The target was translin, a nucleic-acid-binding protein of bilaterian animals, and the sequence used may cover only part of it. The site was a largely helical surface, with leucine and aromatic side chains flanked by polar and charged ones.

Target sequence: MAQSMSDIFLSFQQYLETEQDLREEIRVVVRELEQTARGILTILQGIHQPDGLSKIPELCQKSKAAFANVKNQFQVLKSKVPENQYYRFHDHWRFVSQRLVFLAALTTYLESETLIQREEVAAMLGVGLVGTGV

The binder was a 122-residue nanobody with this starting sequence: QVQLQESGGGLVQAGGSLRLSCAASGSISSFSLMGWYRQAPGKEREFVATITDAGLPRYADSVKGRFTISRDNAKNTVYLQMNSLKPEDTAVYYCAVLDLDSPPSGGLFSYWGQGTQVTVSS

This is the structural model for those sequences.
């Protein structure tokens, strides 16, 4: 149906409000991811302490437990963003994702004698392949 | 932005030695992984060795006992000492860096060097 100019204006305002609400929901989840990432970083910095090498199994176990929270947080984020609109919002979590990729790679490196593959990182984060975004 | 420059490649007889160096310019987080990959013609790039900023090395099975990785954190430089070289070590050797704040670059490692040729003659 054709609408008056007033109806068109109101529809545009509702669109902007919905857009702003979605961005705020994304920011909340990203802040939680950042807090979890800082926690993992603190755990893994333990390798630099005296006797840090002897603590590697303990540090890895704590780190892996925290990655379970990362998986949940990415699932929440995924549920808020329509699949065809990931490109519009990807910058919100780009930096924390980069940190989490490093932290996942380091955790696996410390636990195994082999370098992590991108598929293993994706599994730890609960997302698709590294480089494809959330 | 980080730029990587490899050096130390060349031609060597089987059983010989080479030392590769890779200097990183620009800002690298002190929390990082540095390493070496190699690619022979017609083959996929393969892992050789990595080392953390804390000095914890890892090696591919094919090079264990022959190659030693080390790094100088003050210079942001990683080294690969290659001993007992074999013709199958012939490849272009690439330096790679992943640090805390680097974006992925089509794989796990964010920054790659231009490569240096190592040729081992029989």
């Amino acid at each position: 149906m054709a609408q008056s100019m007033s109806d068109i204006f109101l529809s545009f305002q509702q669109y902007l409000e919905t857009e702003q609400d979605l961005r705020e929901e994304i920011r909340v989840v990203v802040r939680e991811l950042e807090q979890t990432a800082r926690g993992i970083l603190t755990i893994l910095q333990g390798i630099h302490q005296p006797d840090g090498l002897s603590k590697i199994p303990e540090l890895c176990q704590k780190s892996k437990a925290a990655f379970a929270n990362v998986k949940n947080q990415f699932q929440v984020l995924k549920s808020k963003v329509p699949e065809n609109q990931y490109y519009r919002f990807h910058d919100h979590w780009r930096f924390v994702s980069q940190r989490l990729v490093f932290l996942a790679a380091l955790t696996t490196y410390l636990e195994s004698e082999t370098l992590i593959q991108r598929e293993e990182v994706a599994a730890m984060l609960g997302v698709g392949l590294v480089g494809t975004g959330v | 932005q980080v730029q990587l420059q490899e050096s130390g490649g060349g031609l060597v007889q089987a059983g010989g030695s080479l030392r590769l160096s890779c200097a990183a310019s620009g800002s690298i987080s002190s929390f990082s992984l540095m390493g070496w990959y190699r690619q022979a013609p017609g083959k996929e790039r393969e892992f050789v060795a990595t080392i953390t900023d804390a000095g914890l090395p890892r090696y591919a099975d094919s090079v264990k006992g022959r190659f030693t990785i080390s790094r100088d954190n003050a210079k942001n430089t990683v080294y690969l000492q290659m001993n007992s070289l074999k013709p199958e070590d012939t490849a272009v050797y690439y330096c790679a860096v992943l640090d805390l704040d680097s974006p992925p670059s089509g794989g796990l490692f964010s920054y790659w060097g231009q490569g240096t040729q190592v040729t081992v003659s029989s």

All structures and outcomes were computed, so each comparison reflects a prediction rather than an experiment. Residues are numbered sequentially along each chain, not by an antibody scheme. Every swap was made in the binder, on the best design so far, called the working design.

## Variant 1: D99L and P103T

The D99L/P103T variant's predicted grip on the target was far looser than before. In CDR3, Asp99 had grazed target Phe102, and Pro103 had rested against target Gln98. The variant could not be placed reliably. Losing a charge or proline's rigidity may have disturbed the loop, but neither swap was isolated.

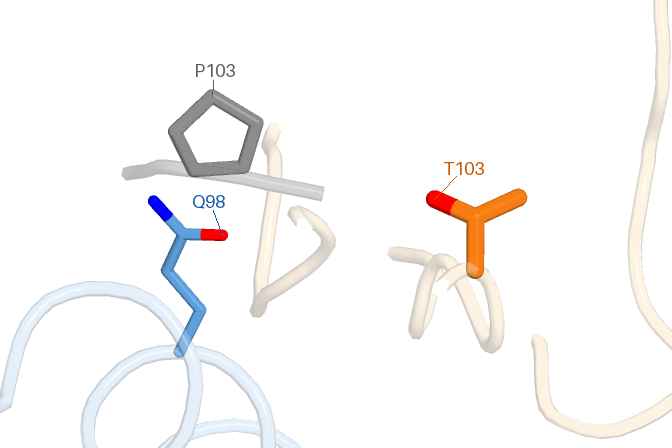
P103T near target Gln98, overlaid on the earlier pose, with the old side chain gray, the new one orange and target residues blue. Each close-up shows one of several predicted models, with close polar atoms joined by dashes; the description keeps to bonds found in a majority of the models.

## Variant 2: R58H

With R58H, the binder was expected to bind much less tightly. Arg58 in CDR2 had lain against target Tyr109 and Glu113 and hydrogen-bonded to the backbone of Tyr109 and Ser112. No dependable pose emerged, perhaps because the shorter histidine could not maintain that network in this background.

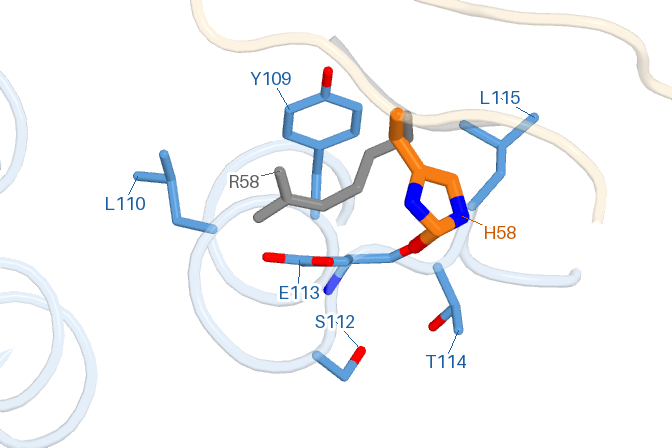
R58H with target Tyr109, Ser112, Glu113 and Thr114.

## Variant 3: S32L

Predicted binding after S32L deteriorated sharply. Ser32 in CDR1 had made only glancing contact with target Phe102, and the variant's placement was uncertain. That contact does not explain the loss, although leucine may have been too bulky for the loop.

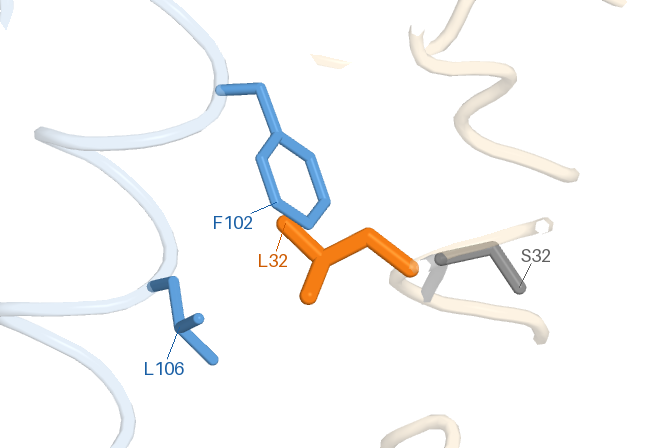
S32L, overlaid on the earlier pose, with target Phe102 and Leu106.

## Variant 4: D53H

Carrying D53H, the binder was predicted to bind far worse than the working design. Asp53 in CDR2 had hydrogen-bonded to target His48, and the variant gave no trustworthy pose. A carboxylate is a good partner for a histidine ring, and a second histidine was probably a poor substitute. The starting sequence remained the working design.

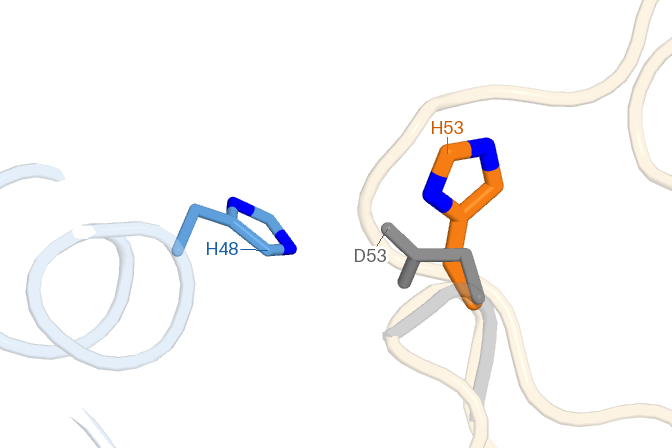
D53H, overlaid on the earlier pose, with target His48.

## Variant 5: T52L and L98T

The T52L/L98T variant's modelled grip was tighter than before. In CDR2, Thr52 had touched target Tyr109, whereas Leu52 met target Leu106. In CDR3, Thr98 kept the contact that leucine had made with target Phe102. Binder Thr50 lost a hydrogen bond and its packing with Tyr109, and binder Leu56 left target Leu53. The new hydrophobic pairing may have outweighed these losses, though neither swap could be credited alone. Both entered the working design.

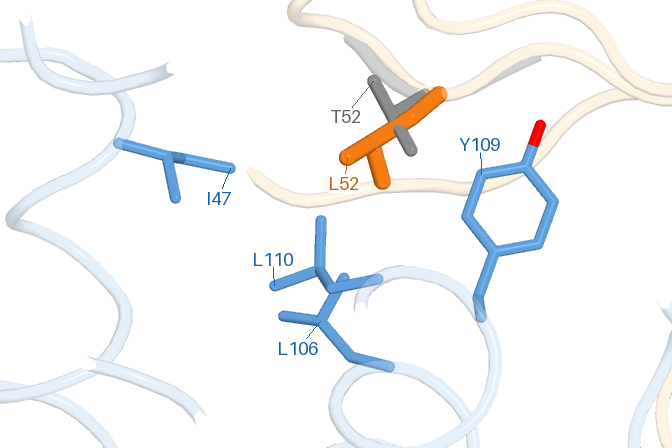
T52L with target Ile47, Leu106, Tyr109 and Leu110.

## Variant 6: P104L

With P104L, the binder was expected to bind about as tightly. Pro104 in CDR3 had contacted target Gln98, and leucine additionally reached target Val101 and Arg118. The added packing may have been offset by a more flexible backbone. The swap was not kept.

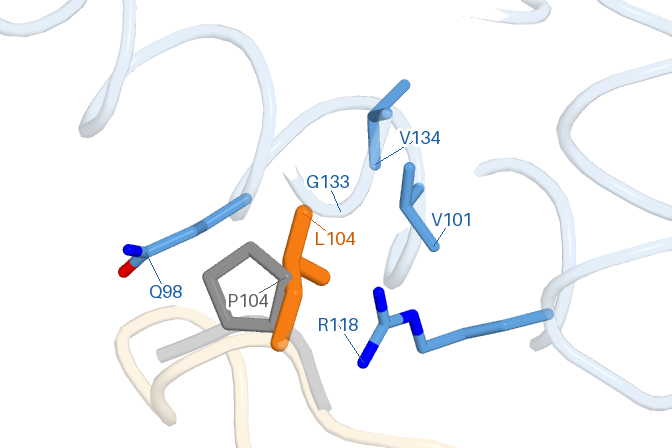
P104L with target Gln98, Val101 and Arg118.

## Variant 7: F109M

Computed binding after F109M remained comparable. Binder Phe109 in CDR3 had only brushed target Leu115, and methionine found no lasting partner, suggesting that this side chain mattered little. Elsewhere, binder Thr50 and Leu56 regained a hydrogen bond to target Tyr109 and contact with target Leu53, respectively, while binder Gly106 lost its backbone hydrogen bond to target Arg118. Phe109 was retained.

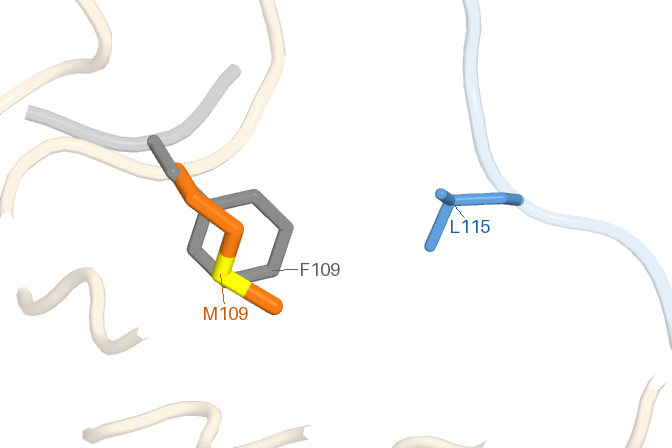
F109M beside target Leu115.

## Variant 8: F31L and P104L

Carrying F31L and P104L, the binder was predicted to bind much like the working design. In CDR1, Leu31 kept target Leu44, Gln45, Ile47, His48 and Leu106 but lacked phenylalanine's reach to Leu41 and Phe102. Leu104 traded target Gln98 for Val101 and Val134. A smaller hydrophobe thus seemed adequate at position 31, although shifts elsewhere may have compensated. Neither swap was carried forward from this variant.

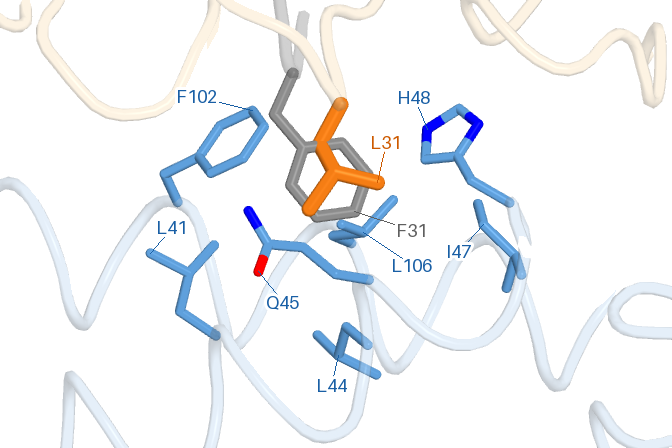
F31L with target Leu41, Leu44, His48, Phe102 and Leu106.

## Variant 9: L100W

The L100W variant's predicted grip was tighter than before. Leu100 in CDR3 had sat against target Leu41, Arg99, Phe102 and Leu103. Tryptophan kept these partners, extended to Ala37 and Arg38, and added a backbone hydrogen bond to Arg99. Its broad ring probably filled the space between the helices more completely.

Binder Thr50 also recovered its hydrogen bond to target Tyr109, and binder Pro103 reached target Phe95, while binder Arg58 lost its bond to target Ser112. L100W joined the working design.

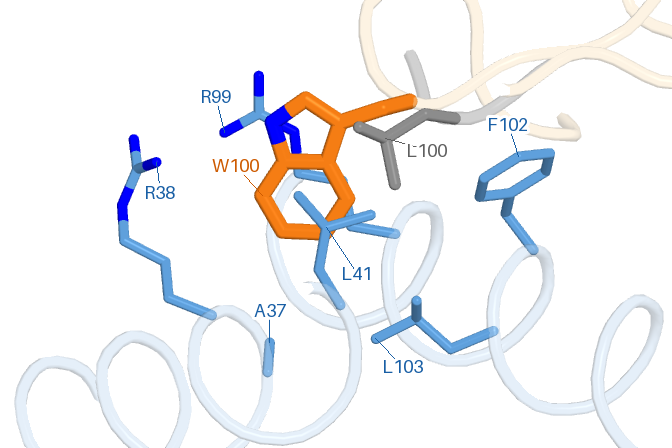
L100W with target Ala37, Arg38, Leu41, Arg99, Phe102 and Leu103.

## Variant 10: R58H and D101S

With R58H and D101S, the binder was expected to bind less tightly. His58 preserved arginine's contacts with target Tyr109 and Glu113 and added Thr114. In CDR3, Asp101 had formed a salt bridge with target Arg99, whereas neutral Ser101 made no persistent contact. The missing charge pair was the likelier cause, though D101S was not tested alone. The variant was set aside.

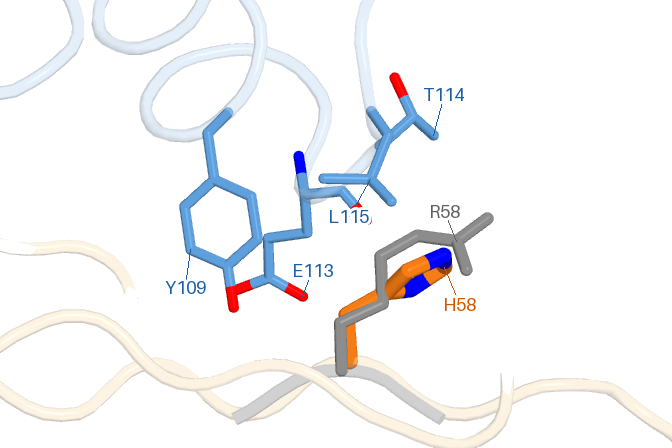
R58H with target Tyr109, Glu113, Thr114 and Leu115.

## Variant 11: F31S, P103N and G106E

Modelled binding after F31S, P103N and G106E deteriorated. Ser31 hydrogen-bonded to target His48 but gave up phenylalanine's broad packing, including that on target Leu41, Leu44, Ile47 and Leu106. In CDR3, Asn103 kept target Gln98 but lost Phe95 and Arg99, and Glu106 lacked glycine's backbone hydrogen bond to target Arg118. Any of these losses could have contributed, and a new hydrogen bond from binder Ser30 to target Gln45 apparently did not repay them. None of the swaps was kept.

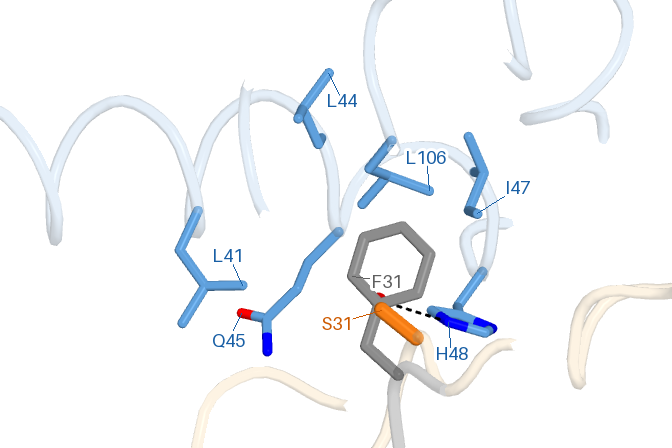
F31S with target Leu41, Leu44, Ile47, His48 and Leu106.

## Variant 12: F31L, R58H and S110N

Carrying F31L, R58H and S110N, the binder was predicted to bind better than the working design. Leu31 held all of phenylalanine's partners except target Leu41. His58 kept arginine's contacts, adding a backbone hydrogen bond to target Tyr109 and packing against target Thr114. Position 110 in CDR3 had no stable contact before or after. Elsewhere, binder Asp99 settled against target Phe102, and binder Ser105 hydrogen-bonded to target Gln98.

No single swap could be credited, and the contrast with variant 2 suggested that histidine's effect depended on the surrounding sequence. All three entered the working design.

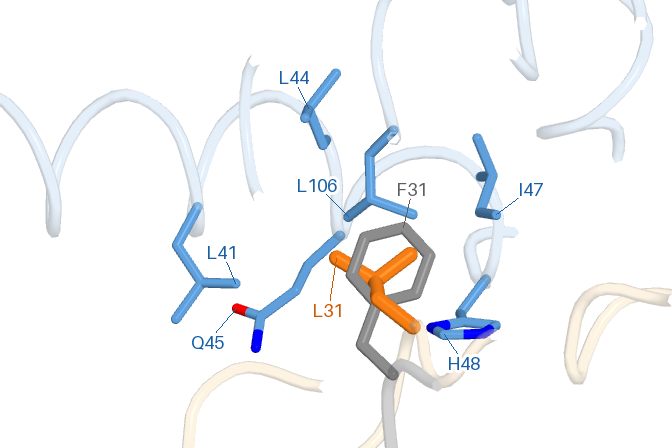
F31L with target Leu41, Leu44, Gln45, Ile47, His48 and Leu106.

## Variant 13: L108A

The L108A variant's computed grip was about as tight as before. Leu108 in CDR3 had leaned on target Leu115, which alanine no longer steadily reached. Binder His58 and Ser105 also lost their newly gained contacts, so these interactions appeared dispensable here. Leu108 was retained.

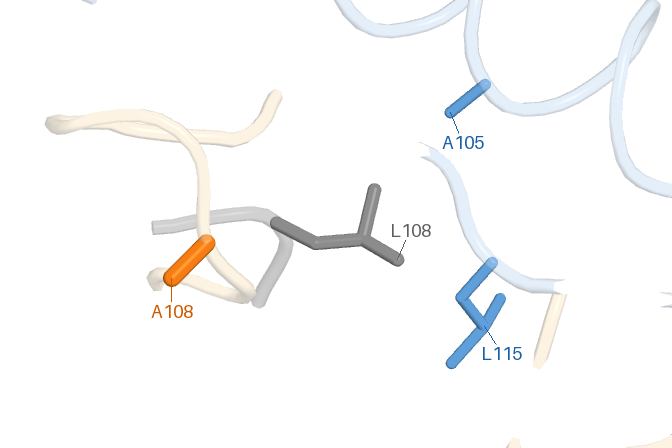
L108A with target Ala105 and Leu115.

## Variant 14: L31Y

With L31Y, the binder was expected to bind less tightly. Tyrosine gained target Leu41 but lost Leu44 and Leu106, and binder Asp99 left target Phe102. Since phenylalanine had reached all those leucines, the difficulty probably lay in fitting tyrosine's hydroxyl against a hydrophobic patch. Leu31 stayed.

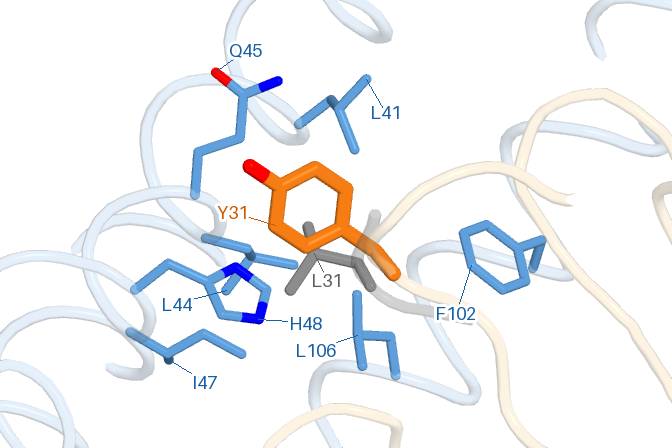
L31Y with target Leu41, Leu44, Phe102 and Leu106.

## Variant 15: P104T

Predicted binding after P104T deteriorated. Pro104 now rested against target Val101 and Phe102, which threonine only skimmed, and binder Thr50 and His58 also lost contacts. Leucine had been tolerated here in an earlier background, so reduced nonpolar packing was a likelier explanation than loss of the proline ring alone. The swap was dropped.

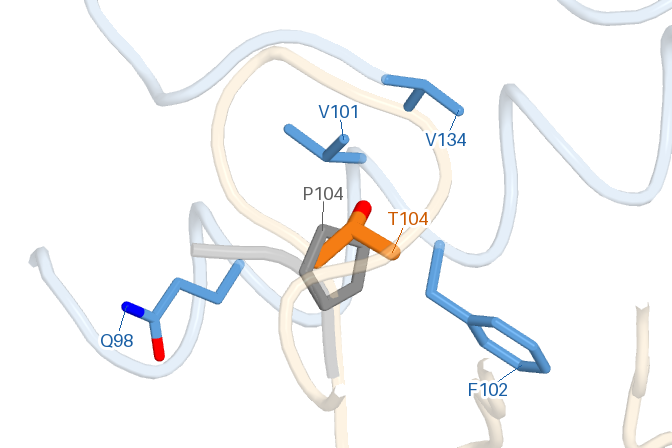
P104T with target Gln98, Val101 and Phe102.

## Variant 16: P57V and S105E

Carrying P57V and S105E, the binder was predicted to bind worse than the working design. Pro57 in CDR2 had lightly touched target Tyr109 and Glu113, and Ser105 in CDR3 had hydrogen-bonded to target Gln98. Neither replacement held a contact. Variant 13 had lost the same hydrogen bond without evident cost, so altered loop shape or the added charge may have mattered more. Neither swap was kept.

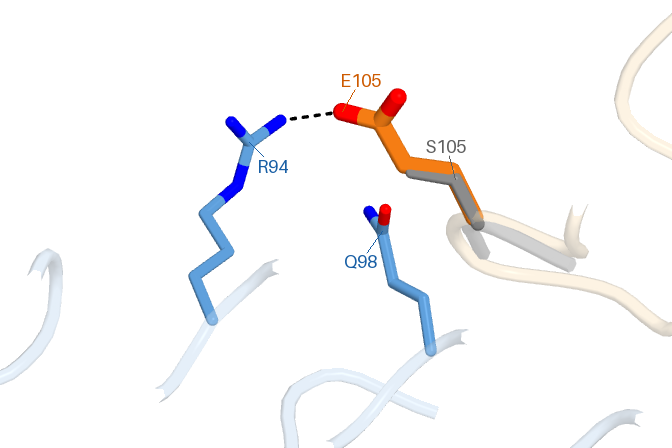
S105E with target Arg94 and Gln98.

## Final design and target preferences

The best design was variant 12, which carried F31L, T52L, R58H, L98T, L100W and S110N. It was predicted to bind far better than the starting design, and its interface was modelled with confidence.

Final sequence: QVQLQESGGGLVQAGGSLRLSCAASGSISSLSLMGWYRQAPGKEREFVATILDAGLPHYADSVKGRFTISRDNAKNTVYLQMNSLKPEDTAVYYCAVTDWDSPPSGGLFNYWGQGTQVTVSS

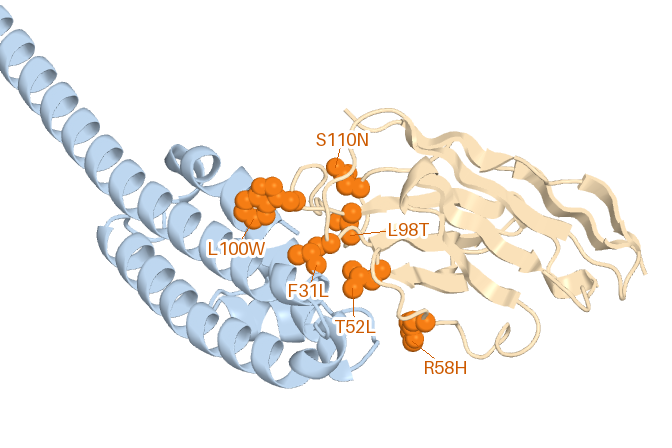
The final complex, with the target pale blue, the binder pale orange and side chains that differ from the start as orange spheres.

The predictions favored hydrophobic side chains against the target's helices: tryptophan at binder position 100 near target Leu41 and Phe102, leucine or phenylalanine at 31 near target Leu44 and Leu106, and a nonpolar residue such as proline at 104. Binder Leu52 and Thr98 were favored as a pair. Around these, the preferred designs kept binder Asp53 opposite target His48, binder Asp101 opposite target Arg99, and CDR2 hydrogen bonds to target Tyr109 and Glu113. Histidine at 58 suited the site only alongside other swaps.

The predictions disfavored tyrosine at binder position 31, leucine at 32, histidine at 53 and threonine at 104. With less certainty about the individual causes, they also disfavored combinations that put serine at 31 or replaced binder Pro57, Asp99, Asp101, Pro103, Ser105 or Gly106.